Target sequence, the toxin YoeB: MTRKLVWTEQAWSDYLYWQGQDKKTLKRINKLIEAVLRSPFEGIGKPEPLKENLSGFWSRRIDDTHRLIYAVEDQYLTIIACRYHY

Starting binder sequence, a nanobody (VHH): QVQLQESGGGLVQPGGSLRLSCAASGFHFSWFDMYWVRQAPEKGLEWVSTIRFVGGETYYKDSVKGRFTVSRDNAKNTLYLQMNSLKPEDAAQYYCAKGKAGYGEGLKSLENIDYRGQGTQVTVSS

Predicted complex (target, then binder):
């Protein structure tokens, strides 16, 4: 069963930033989200769990500067952020 | 460092109302589920209410449903608890608490909590 995709307000704002600024980066983010939905813990972008005060969230690399941050639940996959490095 | 500062407690008569606030800092407030918990004298810590970080879902202990309303303002990093129709059994120290990331369980219990504040006292006098 495929998880439902959920966006935080921050993540949607980040996404719209890329829509207006850099279509290459937006396409990369789209591919990462497709990969996360299919297989949350492995695949492209060097998925890794975050640590310490962000433990429980996961990260994939968009580029050297930016990360896709997401949370994995039984029925939901939530995009937390897709701009900046955390 | 995580800081949670509760306020708004006080003394009310039965049937009265109070609004608790919790100012949060030192973490990405909008990324985490937030909780209200309480402790009455000679009793253990008790879960009261939870509000999800996204989607607006709220959860309540059965004994407070319909009387208490949890809300959050992510722009102000503030959690609220509106308490109406207060009863003597609601008297307790009330704590604001931050959840861990990583879901599935713990939304209606103490299990997912990783930090709580110092609390604010609610007293319901006869």

The site on YoeB was made up of strand residues V6, I69, A71, Y76, T78, I80 and A81, helix residue Q10, and loop residues T8, N53 to F57, E73 and Y86. In the starting nanobody, CDR1 met it through H28, W31 and F32, CDR2 through R52, F53 and V54, and CDR3 through A101. Numbering is sequential along each chain and follows no antibody scheme.

All structures and effects on binding were computed with a model, not measured. Each mutant was made from the best design at that point, called the reference, and compared with it.

Y103→Q, in CDR3, raised predicted affinity. The tyrosine had only grazed target E73, and the glutamine made similarly faint contact with target G56 and E73. These contacts do not explain the gain. The mutant became the reference, so Q103 was carried forward.

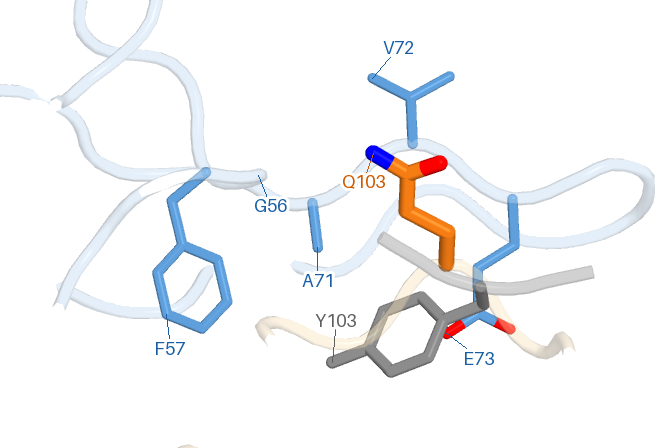
Y103→Q, with the old side chain in gray, the new one in orange, and target G56, F57, A71, V72 and E73 in blue. Here and below, any dashes link polar atoms that lie close in one sampled model; the text goes by what most predictions agree on, which may be fewer bonds.

With V54→S, in CDR2, predicted affinity fell sharply. The valine had rested against target V6 and T8, whereas the serine mutant could not be placed on the target reliably, leaving its contacts unknown. A small hydroxyl side chain is probably a poor substitute for a branched hydrocarbon beside the target's valine. The binder kept V54.

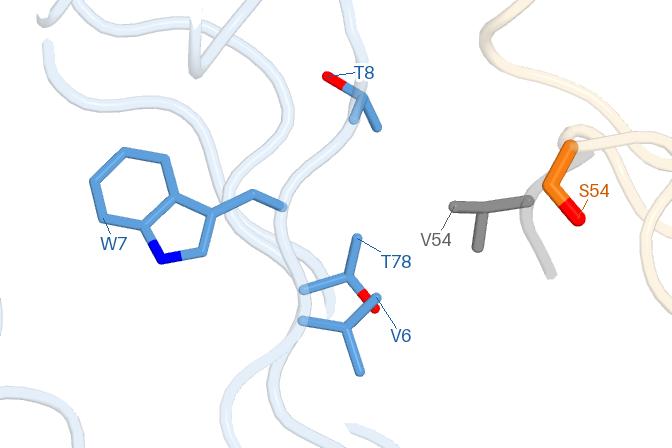
V54→S, with the mutant laid onto the reference pose near target V6, W7, T8 and T78.

G102→Y, in CDR3, lowered predicted affinity. The glycine had lightly brushed target F57, A71 and E73, while the tyrosine lay against E73 alone. The ring may have been hard to accommodate there, or the loop may rely on a backbone shape that glycine adopts more easily. The mutation was dropped.

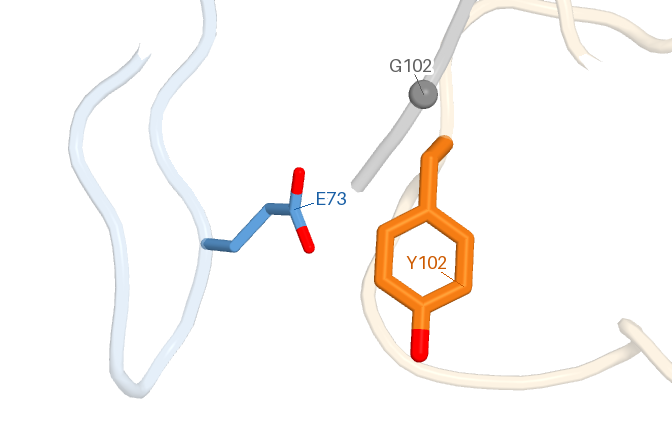
G102→Y beside target E73.

W31→V, in CDR1, caused a large fall in predicted affinity. The tryptophan had formed a hydrogen bond to target Q10 and packed against target Q10, L54, F57, I69, I80 and Y86. The model gave no dependable pose for the valine mutant. Valine is hydrophobic too, but it is probably far too short to span this patch, and its side chain cannot form a hydrogen bond. W31 stayed.

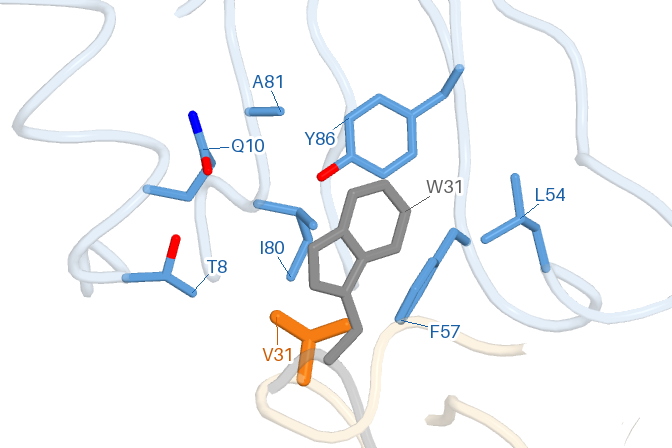
W31→V among target T8, Q10, L54, F57, I80, A81 and Y86.

Predicted affinity rose with G55→L, in CDR2. The glycine had made no lasting contact with the target, while the leucine reached target strand residues V6 and Y76. Its neighbors gained as well: binder V54 and E57 both settled against target Y76, and E57 also formed a hydrogen bond to it. The leucine seems to have extended the hydrophobic contact and helped seat this part of the loop. L55 joined Q103 in the reference.

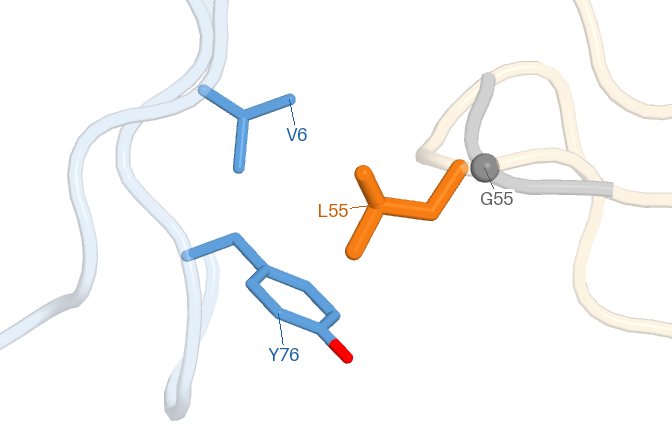
G55→L beside target V6 and Y76.

At the same position, L55→F made predicted affinity fall. The phenylalanine still touched target V6 and Y76, but binder V54 lost its packing against target V6, and binder E57 lost its packing against target Y76. Since leucine outranked both glycine and phenylalanine, the position appears to suit a medium-sized aliphatic group that reaches the target without displacing its neighbors. Leucine was retained.

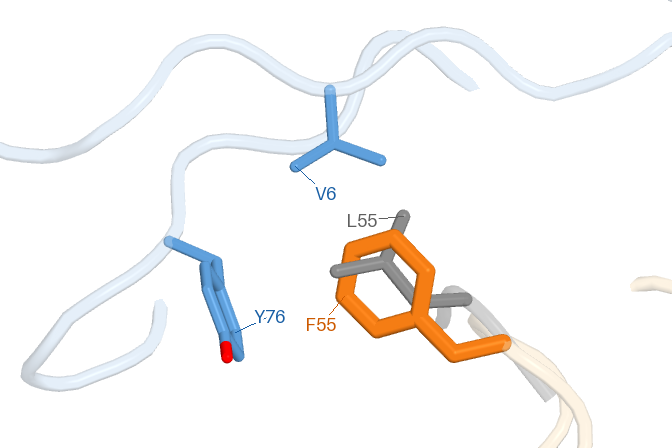
L55→F beside target V6 and Y76.

F32→G, in CDR1, lowered predicted affinity greatly. The binder's ring had leaned on target F57, and the glycine had no stable contact to replace that. Elsewhere, binder W31 picked up target A81, and binder E105 came close to target D74, another negative charge. Loss of the aromatic packing is the simplest explanation, perhaps compounded by a looser loop and charge repulsion. The reference was unchanged.

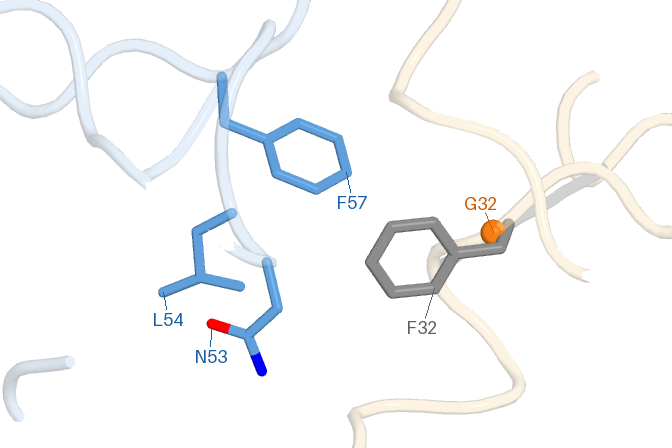
F32→G near target N53, L54 and F57.

For A101→W, in CDR3, predicted affinity fell steeply. The alanine had sat against target G56 and F57, and the tryptophan kept both while adding target A71. The contacts alone therefore do not account for the fall. A methyl group may fit closely against this target loop where a bulky indole fits only with strain. A101 was kept.

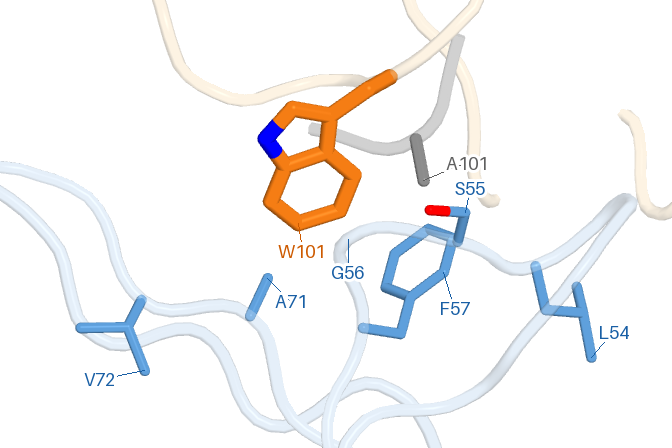
A101→W with target L54, S55, G56, F57, A71 and V72.

R52→K, in CDR2, brought a large drop in predicted affinity. Both residues formed a salt bridge with target E73. With lysine, however, binder D33 lay close to that same negatively charged glutamate, and binder L55 lost its contact with target V6. Positive charge alone was apparently not enough. Arginine's longer reach and broad guanidinium group may hold E73 at a spacing that suits the surrounding interface, and R52 remained in the reference.

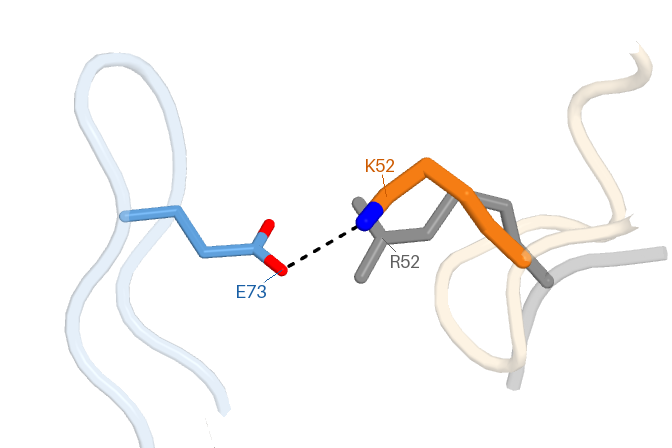
R52→K beside target E73.

With W31→Y, in CDR1, predicted affinity fell a long way. In the reference, the tryptophan had contacted target Q10, L54, F57, I80 and Y86, with a hydrogen bond to Q10. The tyrosine retained only F57 and I80 and did not form that bond. Binder F32 also came away from target F57, and binder A101 from target G56. The smaller ring covered less of the patch, and its hydroxyl may have been poorly placed among nonpolar side chains. The mutation was not kept.

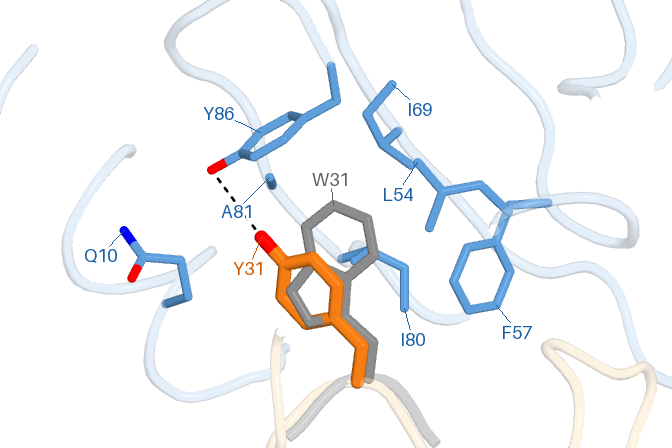
W31→Y among target Q10, L54, F57, I69, I80, A81 and Y86.

F53→L, in CDR2, reduced predicted affinity. The phenylalanine had lain on target strand residues T78 and I80, while the leucine only skimmed these and target T8. Binder L55 lost its packing with target V6, as did binder E57 with target Y76. Leucine preserved the hydrophobic character but probably lacked the breadth to cover this stretch of sheet. The binder retained F53.

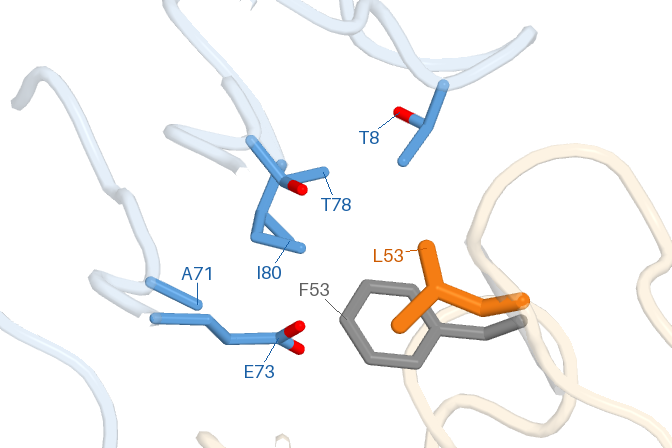
F53→L near target T8, A71, E73, T78 and I80.

Predicted affinity fell with W31→F, in CDR1. The phenylalanine still packed against target Q10, F57, I80 and Y86, but lost target L54 and the hydrogen bond to Q10. Binder A101 gained target L54 and lost G56, and binder F32 lost target F57. The penalty was smaller than with tyrosine or valine, which suggests that a wholly nonpolar ring does part of the tryptophan's job. The full benefit seems to need the indole's size, its hydrogen-bond donor, or both, and W31 stayed.

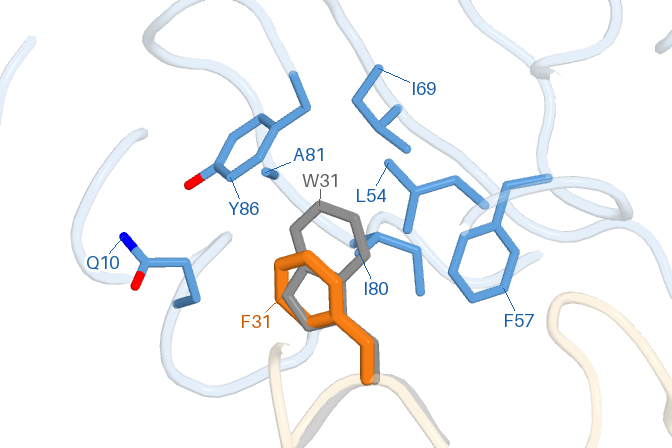
W31→F among target Q10, L54, F57, I69, I80, A81 and Y86.

G102→E, in CDR3, sent predicted affinity sharply down. The glycine had been in faint contact with target G56, F57, A71 and E73, and the glutamate found no consistent partner. As tyrosine had also done worse than glycine, there may be little room for a side chain here. A negative charge near target E73 could explain why glutamate cost more. Glycine was kept.

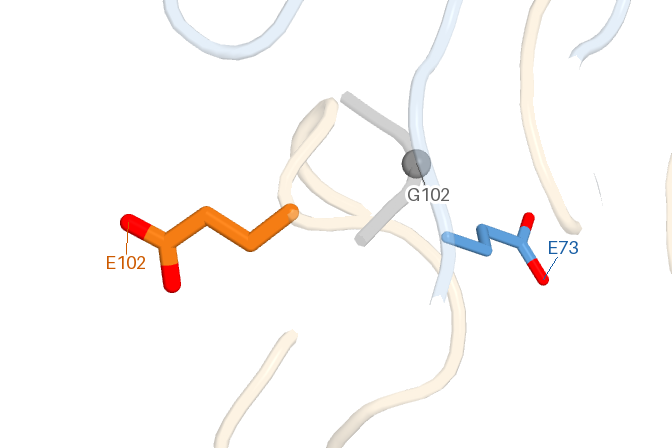
G102→E beside target E73.

With H28→Y, in CDR1, predicted affinity rose. The histidine had packed only against target Y86. The tyrosine preserved that contact and reached target L54, which binder F32 now touched too. The larger ring probably closed up the hydrophobic cluster between CDR1 and these target loops. Y28 entered the reference alongside L55 and Q103.

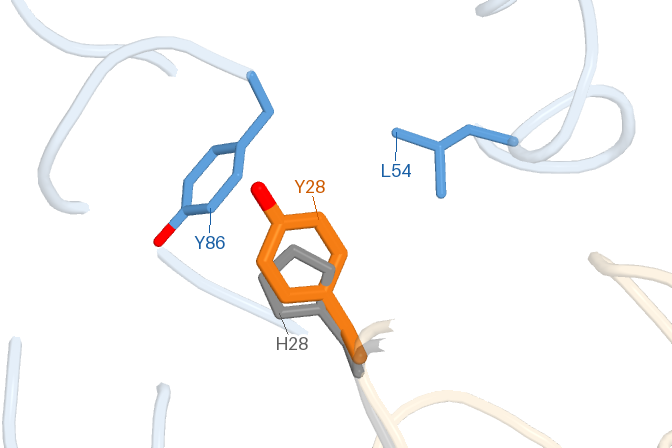
H28→Y beside target L54 and Y86.

F53→W, in CDR2, led to a fall in predicted affinity. The tryptophan kept the contacts with target T78 and I80, added target F57 and A71, and formed a hydrogen bond to target E73. Packing was lost elsewhere, however: binder Y28 with target L54, binder W31 with target Q10, and binder L55 with target V6. The larger ring may have won its local contacts by shifting the rest of the binder. Phenylalanine, between leucine and tryptophan in size, stayed in place.

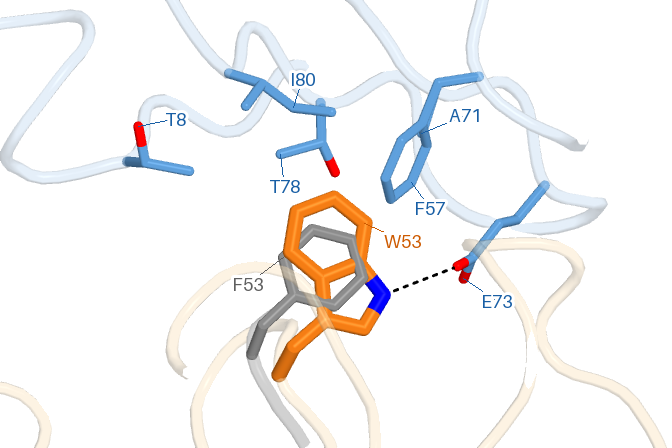
F53→W among target T8, F57, A71, E73, T78 and I80.

S30→R, in CDR1, lowered predicted affinity by a wide margin. Serine and arginine each made only glancing contact with target Q10, so the contacts leave the result unexplained. A long, charged side chain might be awkward directly beside binder W31, but that is conjecture. The serine was retained.

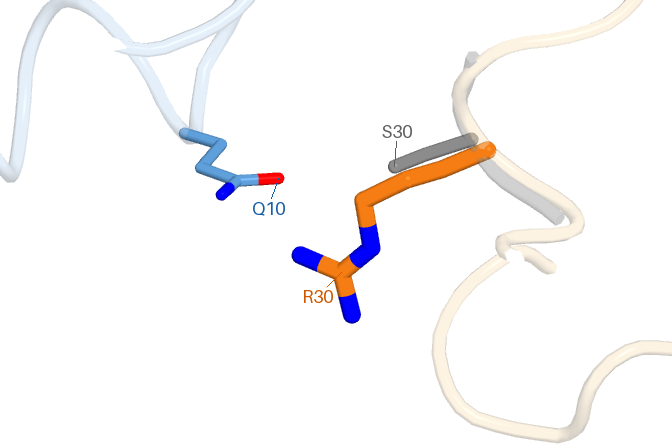
S30→R beside target Q10.

W31→Y was tried again, now on the reference containing Y28, and predicted affinity fell sharply. The tyrosine held only target F57 and I80, giving up the hydrogen bond to target Q10 and the packing with target Q10, L54, I69 and Y86. Binder L55 also lost target V6. The added contact from nearby Y28 evidently did not make up for the missing indole, and W31 was kept.

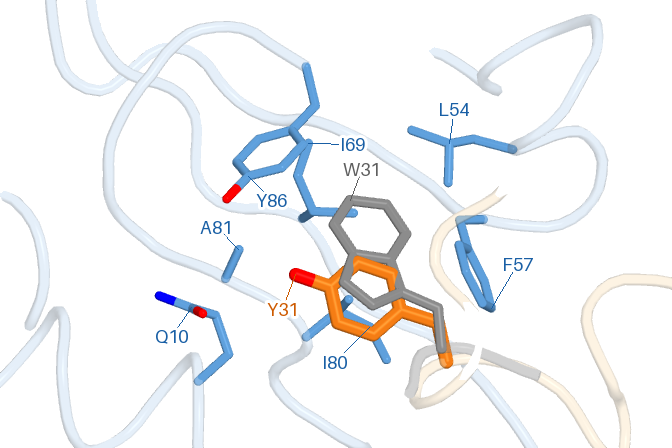
W31→Y in the binder carrying Y28, among target Q10, L54, F57, I69, I80, A81 and Y86.

With R52→N, in CDR2, there was a large fall in predicted affinity. The salt bridge to target E73 disappeared, and the short, neutral asparagine made no persistent contact. Binder G26 gained a backbone hydrogen bond to target N53, and binder F53 reached target T8, but binder F32, V54 and L55 lost target L54, Y76 and V6, respectively. Together with the lysine mutant, this suggests that arginine both pairs with the target's charge and helps set the binder's orientation. The mutation was discarded.

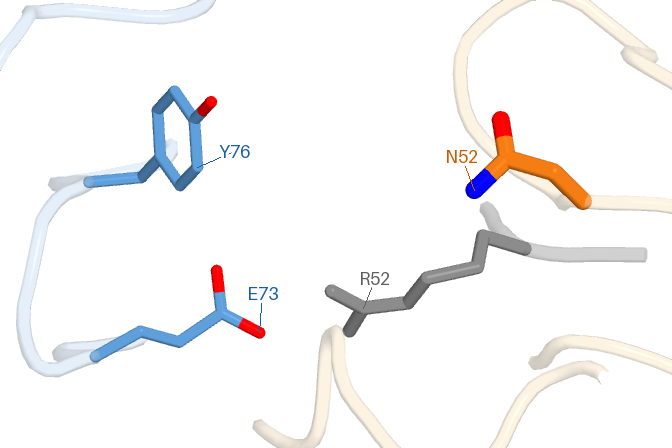
R52→N near target E73 and Y76.

The best design overall was H28→Y + G55→L + Y103→Q. Its predicted affinity was far above that of the starting nanobody, and its interface was modelled with confidence.

Final binder sequence: QVQLQESGGGLVQPGGSLRLSCAASGFYFSWFDMYWVRQAPEKGLEWVSTIRFVLGETYYKDSVKGRFTVSRDNAKNTLYLQMNSLKPEDAAQYYCAKGKAGQGEGLKSLENIDYRGQGTQVTVSS

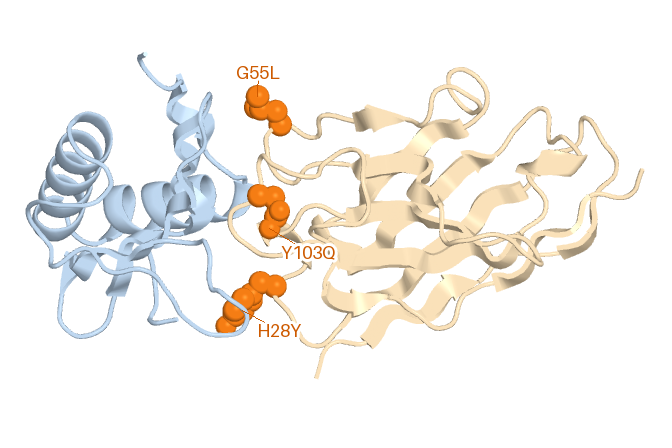
The whole final complex, with the target in pale blue, the binder in pale orange, and the side chains that differ from the start as orange spheres.

Against this face of YoeB, the predictions favored an aromatic CDR1. Binder W31 covered the hydrophobic patch around target L54, F57 and I80 and formed a hydrogen bond to target Q10, flanked by binder Y28 on target L54 and Y86 and binder F32 on target L54 and F57. In CDR2, they favored arginine at 52 to pair with target E73, phenylalanine at 53 over target T78 and I80, and aliphatic side chains at 54 and 55 against target V6 and Y76, supported by the hydrogen bond from binder E57 to Y76. In CDR3, they favored small residues, alanine at 101 and glycine at 102, with glutamine preferred to tyrosine at 103 for reasons the contacts did not reveal.

The changes to avoid, according to the predictions, were shrinking the binder's aromatic residues at 31, 32 or 53, making 54 small and polar, replacing R52 even with lysine, and placing arginine at 30 or an acid at 102, near target E73. Extra bulk was also disfavored at 101 and 102, beyond phenylalanine at 53, and beyond leucine at 55. Where larger side chains did raise predicted affinity, they reached additional hydrophobic surface while their neighbors kept or gained contacts.